Researcher: How does a binder fit a site where aromatic and aliphatic side chains lie among lysines and acidic residues? It has to cover the oily surface without stranding a charge. Our target is an unannotated protein from an Actinomycetales bacterium, possibly a single domain of it, and our binder is a nanobody.

Target sequence: MAKAYEISVWKPHVGKRADFMKNWDEIAKIFKEIGVSDIKILEGVAGKDVGHIVIIQTFKNLTDNGKINDAIGENAKVKAWMKKHAKDDFATMISHDLYADA

Starting nanobody: QVQLQESGGGLVQAGGSLRLSCAASGRTGSIFAMAWFRQTPGKEREFVAAIIWSDGSTLYADSVKGRLTISRGNAKNTVSLQMNVLKPDDTAVYYCAAKNPNNPGLYSYWGQGTQVTVSS

Predicted structure:
């Protein structure tokens, strides 16, 4: 089955890049416990996303993407983490897209 | 994509009340939480209140606790902010924000804002 990739692109607010990265380091652990296969964090070096942060979440396939996202929405650790961080405003989302291996 | 539209802002005397509303449209089936933030010129945007969609739990900034109330609206994918005993310090642009399931720690979608002005 073809792997699926959920890709989001973010522009950190001035002075908030480190806070944004720490947030993702923390939530990535919880997402992996739930079943996200891999999480990569990239920095745009050239082109339209220079200075942006790209988050790539990998899933076994498109069905697994749907199943895991539903599980994330109901997960007690995610809810607790979200409440702890409900005040955070570290970045603007530029795009959010879903891909699969061709 | 999710689009958010605030309404209900305006000019009000100190001690008065306003009710803000935010309606979400587009791909709204995956909204995890909705919130209000506010911003005055030259300052960072500050958190006001949030509601978690799955269980209805709410969170408030200390500065507004007891005076402002976030709730789900009667319409689907709508939240309201009831603002009572308004003070001049509450003057700001109020933004509605929403989270999706894959980024629960960050607000991915924002409205254009609605102005609230509290006169003395």
């Amino acid at each position: 089955m073809a792997k699926a990739y959920e890709i989001s692109v973010w522009k950190p607010h001035v002075g908030k890049r480190a806070d944004f990265m720490k947030n993702w380091d923390e939530i990535a652990k919880i997402f992996k416990e739930i079943g996200v296969s891999d999480i990569k964090i990239l920095e745009g070096v050239a082109g339209k996303d220079v200075g942006h942060i790209v988050i790539i979440q990998t899933f076994k396939n498109l069905t697994d993407n749907g199943k895991i996202n539903d599980a994330i929405g109901e997960n007690a650790k995610v809810k607790a983490w979200m409440k702890k961080h409900a005040k955070d405003d570290f970045a603007t989302m530029i795009s959010h897209d879903l891909y699969a291996d061709a | 994509q999710v689009q958010l539209q605030e309404s209900g802002g305006g000019l009000v005397q100190a001690g008065g009340s306003l009710r803000l509303s935010c309606a979400a449209s587009g791909r709204t089936g995956s909204i995890f939480a909705m919130a209000w933030f506010r911003q005055t010129p030259g300052k960072e945007r500050e958190f006001v209140a949030a509601i978690i969609w799955s269980d209805g739990s709410t969170l408030y900034a200390d500065s507004v606790k007891g005076r402002l109330t976030i709730s789900r609206g009667n319409a689907k994918n709508t939240v309201s902010l009831q603002m009572n005993v308004l003070k001049p310090d509450d003057t700001a642009v109020y933004y509605c924000a929403a989270k999706n399931p894959n980024n629960p720690g960050l607000y991915s979608y924002w409205g254009q804002g609605t102005q609230v002005t509290v006169s003395s």

Modeller: The structures and binding outcomes here are computational estimates, and none has been measured. Numbering runs sequentially along each chain and follows no antibody scheme. Each round makes replacements in the parent, the best design so far.

Researcher: Round 1 is P101Y, in the binder's CDR3 loop. What happens?

Modeller: It is computed to be unfavorable. The proline only grazes target F31, N69 and I72, whereas tyrosine rests against target N69 and G73. Closer contact doesn't explain the decline, though losing proline's backbone restraint might matter in this parent.

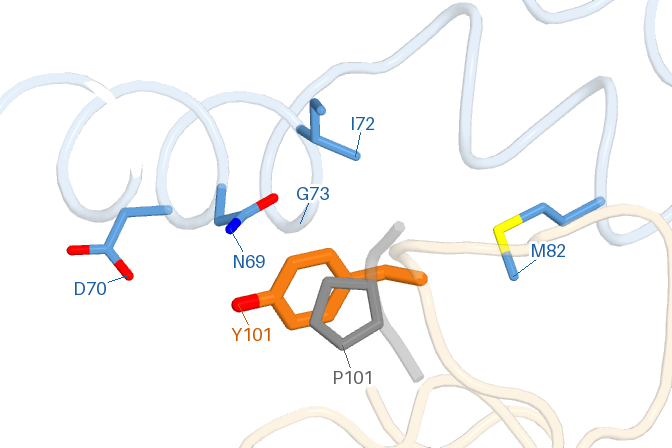
P101Y is shown near target N69, I72 and G73, with the old side chain gray, the new one orange and target residues blue. The close-ups each come from a single predicted structure, whose polar contacts are dashed; the text counts only contacts that most of the models share.

Researcher: And A33V, in CDR1?

Modeller: A weaker binder is expected. Alanine lightly brushes target M82, and valine does no more with target A86. CDR3 gains some packing, but binder F32, F47 and L59 lose some, so the branched side chain may shift the surrounding fit.

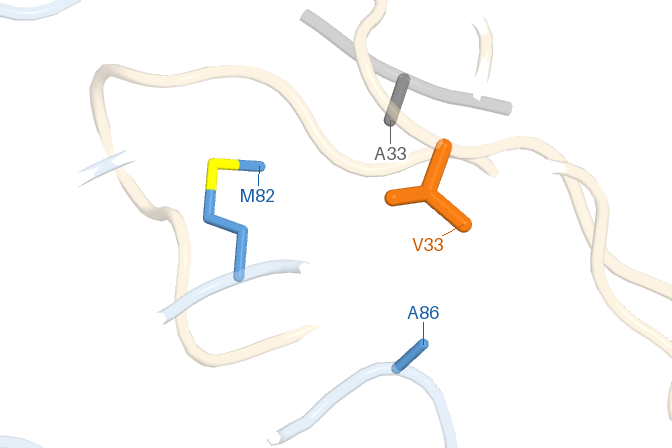
A33V is shown with target M82 and A86.

Researcher: Round 3 pairs L59F in CDR2 with N102Y in CDR3.

Modeller: The pair is computed to be unfavorable. Phenylalanine keeps leucine's contact with target K83 and adds A86. Tyrosine stays against target H96, reaches N69 and bonds to Q57 through its backbone, but gives up asparagine's hydrogen bond to target E6. Binder S57 also loses its bond to target K83. These polar losses may matter, but neither replacement is isolated.

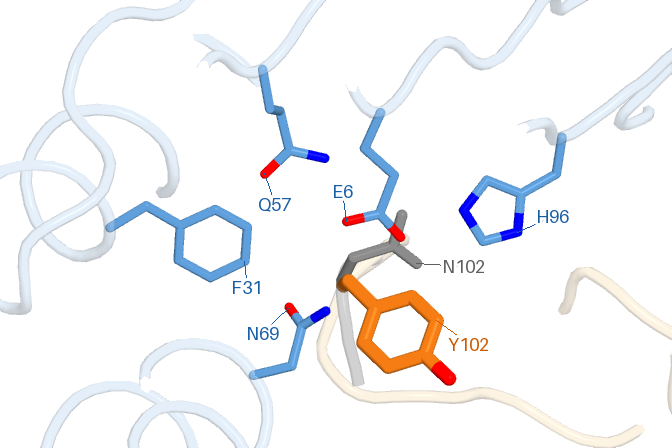
N102Y appears among target E6, Q57, N69 and H96.

Researcher: What about N103I, next along CDR3?

Modeller: Predicted binding is about the same, so the parent stays. Asparagine lies against target W10 and W24, hydrogen-bonding to the latter. Isoleucine keeps W10 and turns to target M93 and H96, perhaps trading the bond for nonpolar contact of similar worth.

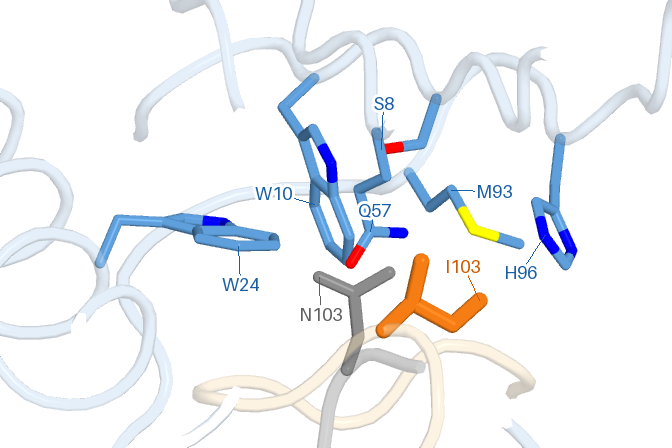
N103I is drawn with target W10, W24, M93 and H96.

Researcher: And the smaller N103V?

Modeller: That is expected to be a weaker binder. Valine touches target W10 and H96 and also forfeits the W24 bond, but lacks isoleucine's contact with target M93. It may be too short to repay the loss.

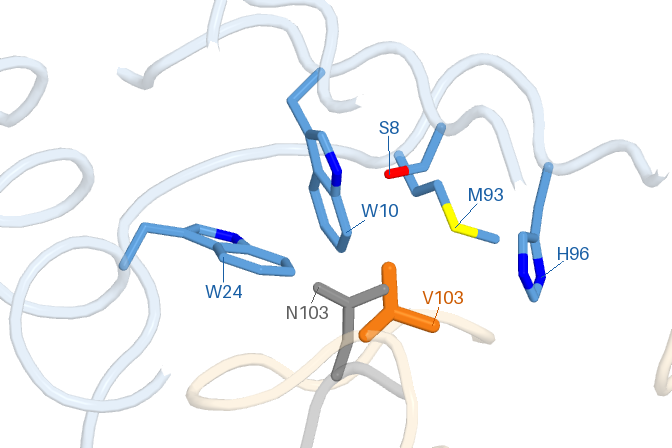
N103V is drawn beside target W10, W24 and H96.

Researcher: Round 6 combines S57V in CDR2 and S108R in CDR3.

Modeller: Together they are computed to be unfavorable. Arginine retains serine's contact with target M93 and adds packing and a hydrogen bond at target H96. Valine, lacking a hydroxyl, drops the bond to target K83, and the salt bridge from binder E44 to target K16 disappears too. The losses plausibly outweigh the gains.

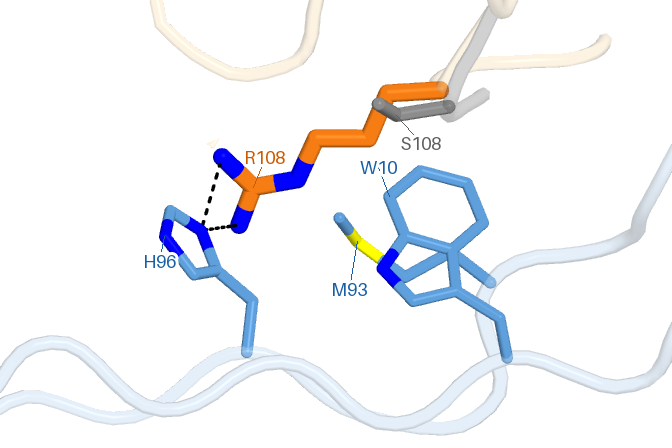
S108R is shown with target W10, M93 and H96.

Researcher: How do Y107T and S108E fare together in CDR3?

Modeller: They are computed to be roughly neutral and aren't kept. Binder Y107 lies against target A86 and hydrogen-bonds to its backbone, while binder S108 meets target M93. Both new residues merely skim target W10 and M93. The contacts don't explain why this costs so little.

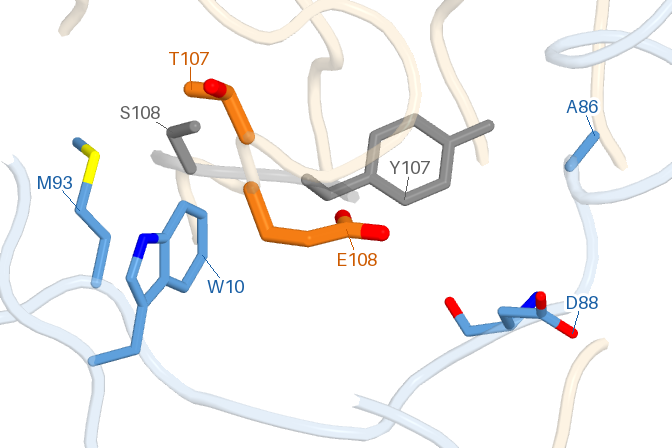
Y107T and S108E appear near target W10, A86 and M93.

Researcher: Round 8 puts an acid into CDR2 with S54E.

Modeller: Expected binding hardly changes. Serine scarcely reaches target K79, and glutamate forms a salt bridge with it. However, binder E44 loses its bridge to target K16 amid other shifts, and exposed ion pairs often yield little because water already solvates both charges.

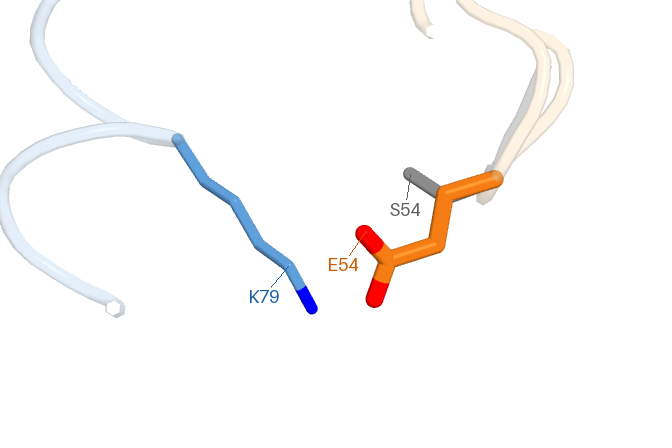
S54E is shown with target K79, the old binder laid onto the new pose.

Researcher: What does P101A do?

Modeller: It is computed to be unfavorable. Like proline, alanine makes only glancing contact around target F31 and I72, while binder N102 shifts its packing from target H96 to N69. Both a large and a small substitute fall short in this parent, suggesting that proline helps shape the starting loop.

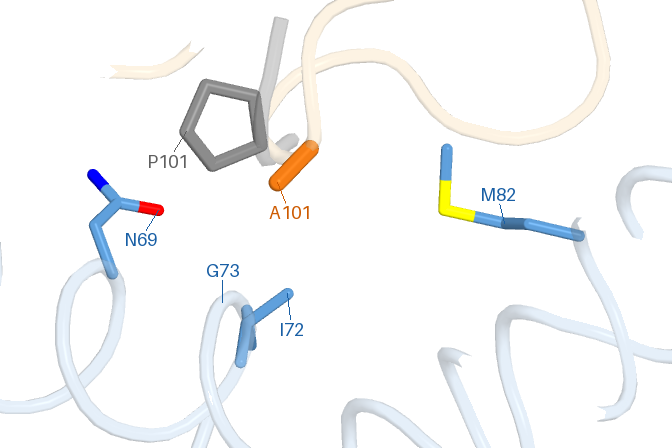
P101A is drawn near target N69, I72 and G73.

Researcher: Round 10 changes both ends of CDR3, with K99L and Y109T.

Modeller: This is expected to be a stronger binder, and it becomes the parent. Leucine rests on target M82 as lysine does, while threonine gives up tyrosine's contact with target M93. Binder P101 also gains target M82, and binder P104 gains target W24. An uncharged side chain probably suits the methionine better, though the two replacements can't be credited separately.

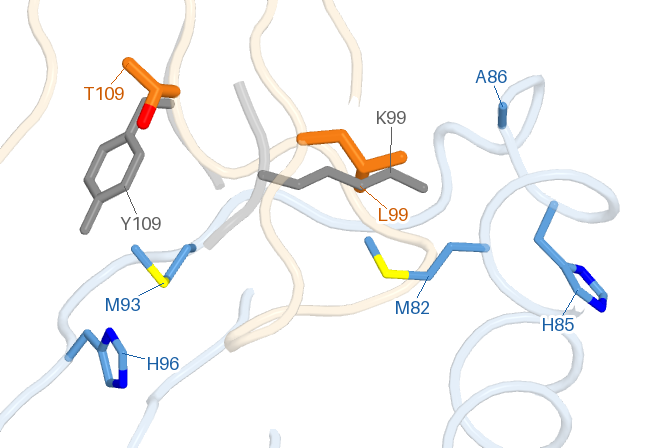
K99L and Y109T are shown with target M82, A86 and M93.

Researcher: On that parent, what about P104F in the middle of CDR3?

Modeller: It is computed to be favorable and is carried forward. Proline contacts target W24, I27, F31 and M82, all on helices. Phenylalanine keeps I27 and F31 and extends to target I55 and Q57 on a strand. The ring seems to fill a largely hydrophobic pocket more deeply than proline can.

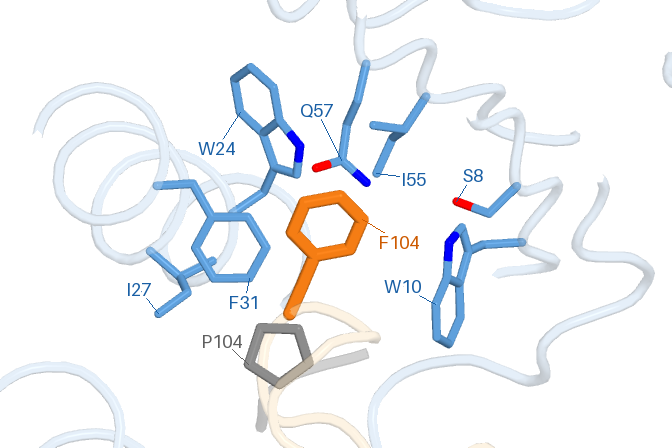
P104F appears among target W24, I27, F31, I55 and Q57.

Researcher: Round 12 brings S57R, N103M and F104W.

Modeller: A much weaker binder is expected. Arginine replaces serine's hydrogen bond to target K83 with a nearby like charge. Methionine touches target M93 and H96 but loses the W10 contact and H96 bond that asparagine has in this parent. Tryptophan adds target W10, W24 and a bond to S8, while leaving I27. Repulsion, lost bonds or crowding could each contribute, so tryptophan alone can't be judged.

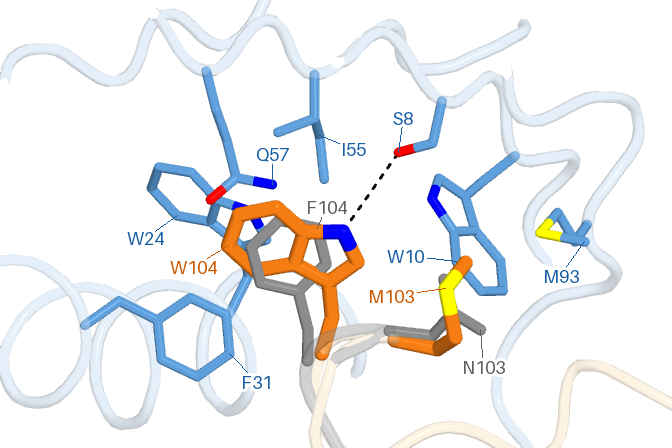
F104W and N103M are drawn with target S8, W10, W24, F31 and M93.

Researcher: What comes of L99R with P101Y?

Modeller: The combination is computed to be strongly unfavorable. Leucine sits against target M82 and A86, whereas arginine leaves A86 and bonds to the backbone of target M82 and H85. Tyrosine keeps proline's contact with target G73 but exchanges M82 for I72. Elsewhere, binder Y60 and N102 lose hydrogen bonds. This round can't divide the cost between the two.

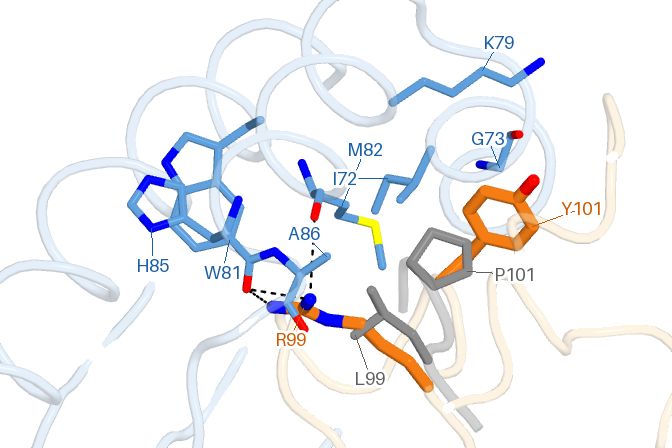
P101Y and L99R appear with target I72, G73, M82, H85 and A86.

Researcher: Round 14 takes Y107T by itself.

Modeller: That is expected to be a far weaker binder. Threonine touches target M93 but abandons tyrosine's packing and backbone bond at target A86. Bonds from binder Y60 to target K87 and binder N102 to target N69 also vanish. Tyrosine may brace this parent's loop, but its value seems to depend on context, since Y107T with S108E is about neutral in the starting design.

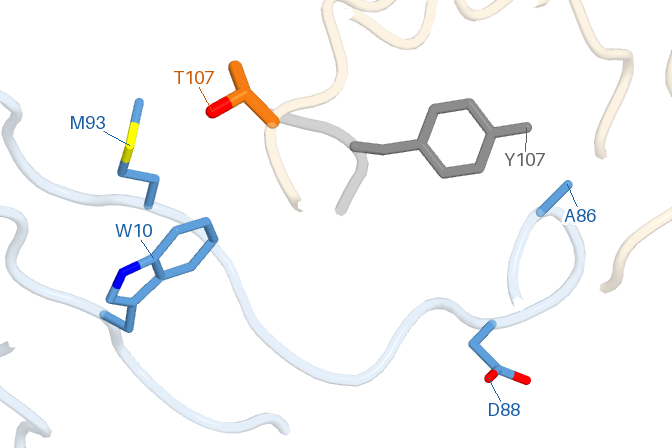
Y107T is shown near target W10, A86, D88 and M93.

Researcher: And D55E and S57K in CDR2, together with Y107F?

Modeller: They are computed to be very unfavorable. Glutamate preserves aspartate's salt bridge to target K83, but lysine loses serine's bond to that residue and finds no lasting partner. Phenylalanine still covers target A86, without a hydroxyl to bond to its backbone. Either lost hydroxyl, or the added positive charge, could be responsible.

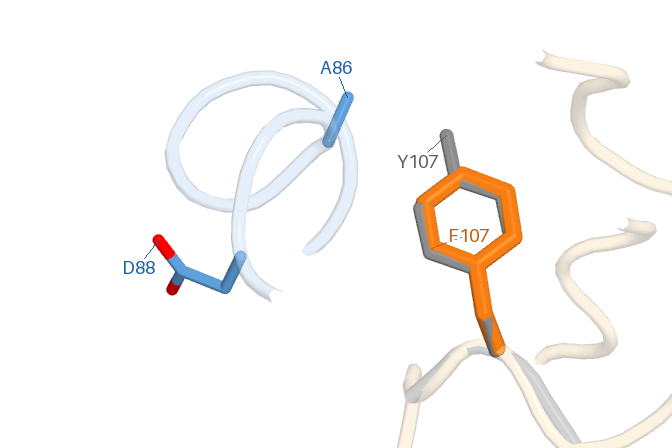
Y107F is drawn beside target A86 and D88.

Researcher: Round 16 is L99R alone.

Modeller: A far weaker binder is expected. Arginine stays on target M82 and bonds to its backbone, but loses leucine's contact with target A86. Binder F32 and Y60 also let go of target K83 and K87, respectively. Here arginine is isolated, and I infer that hydrogen bonding fails to repay the cost of placing a charge against this nonpolar patch.

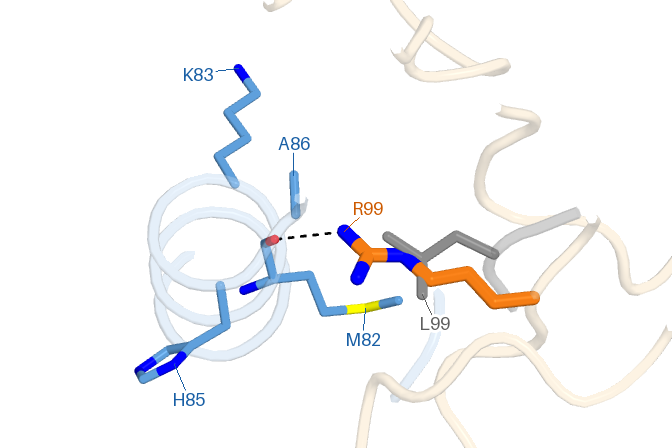
L99R appears with target M82, K83, H85 and A86.

Researcher: What if its CDR3 neighbor changes too, with L99R and N100V?

Modeller: That is also computed to be strongly unfavorable. Binder position 100 only brushes target M82, as asparagine or valine. Arginine now keeps leucine's contacts with target M82 and A86 and bonds to the backbone of M82 and H85. Binder N102 and F104 gain contacts, while F32, P101 and N102 lose others. Keeping target A86 is no rescue, which points again to arginine's charge or bulk.

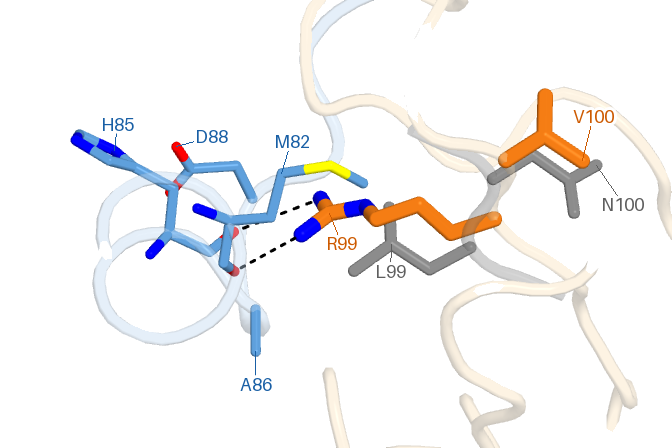
L99R and N100V are shown with target M82, H85 and A86.

Researcher: Round 18 combines I31S in CDR1 with P101Y and T109Y.

Modeller: The set is computed to be favorable and becomes the parent. Binder position 31 has no persistent target contact before or after. Y101 keeps proline's contacts with target G73 and M82 and adds I72, while restored Y109 regains target M93, which threonine doesn't hold. Binder N102 trades packing and a backbone bond at target N69 for contact with target F31 and bonds to E6 and Q57. Unlike in its earlier appearances, Y101 reaches target M82, which may help, but no replacement earns the credit alone.

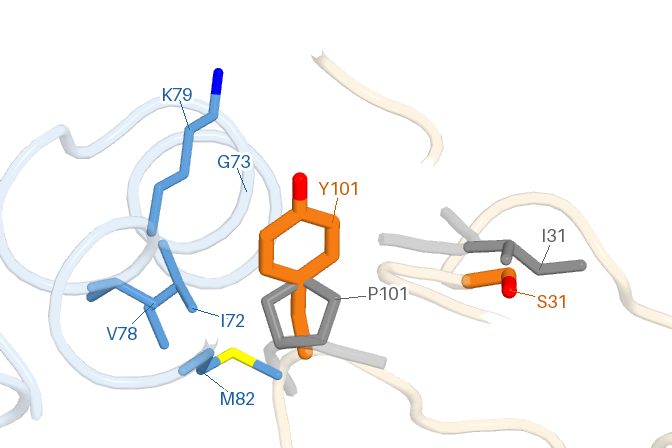
P101Y and I31S are drawn with target I72, G73, K79 and M82.

Researcher: Which design is best overall?

Modeller: That one, which is expected to be a much stronger binder than the start. It carries I31S, K99L, P101Y and P104F, with position 109 back to tyrosine.

Final sequence: QVQLQESGGGLVQAGGSLRLSCAASGRTGSSFAMAWFRQTPGKEREFVAAIIWSDGSTLYADSVKGRLTISRGNAKNTVSLQMNVLKPDDTAVYYCAALNYNNFGLYSYWGQGTQVTVSS

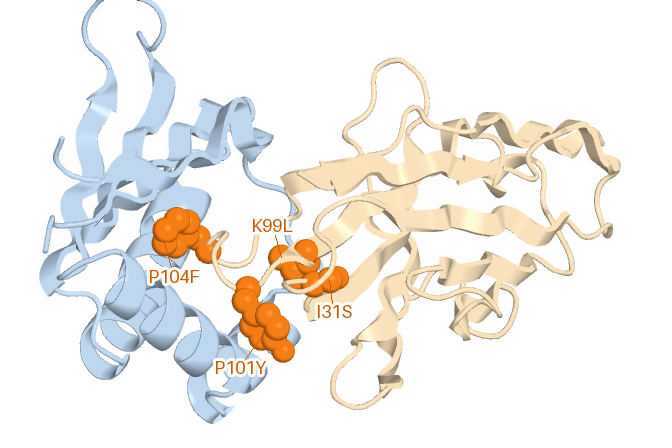
The whole final complex is shown with the target pale blue, the binder pale orange and side chains that differ from the start as orange spheres.

Researcher: So what does this target want from a binder?

Modeller: The predictions favor a largely hydrophobic CDR3 at the center. Phenylalanine at binder 104, the one gain isolated by a single replacement, occupies the pocket lined by target W10, W24, I27, F31, I55 and Q57. Leucine at binder 99 suits target M82 and A86, and binder L106, never varied, covers target W10, F20 and F90. Tyrosines at binder 101 and 109 meet target M82 and M93, respectively, though Y101 is favored only in the final combination.

Around that core, they favor well-placed polar groups: binder N102 bonding to target E6, Q57 and N69, binder N103 to target H96, and binder Y107 to the backbone of target A86. At the rim, binder D55 and S57 engage target K83, while framework E44 and R45 pair with target K16 and D89.

They disfavor arginine at binder 99, valine at 33 or 103, and threonine at 107 once the loop carries L99 and F104. Positive charge at binder 57, beside target K83, also looks risky, although it appears only alongside other replacements. A new salt bridge or hydrogen bond doesn't by itself improve predicted binding, so weigh it against what the rest of the interface gives up.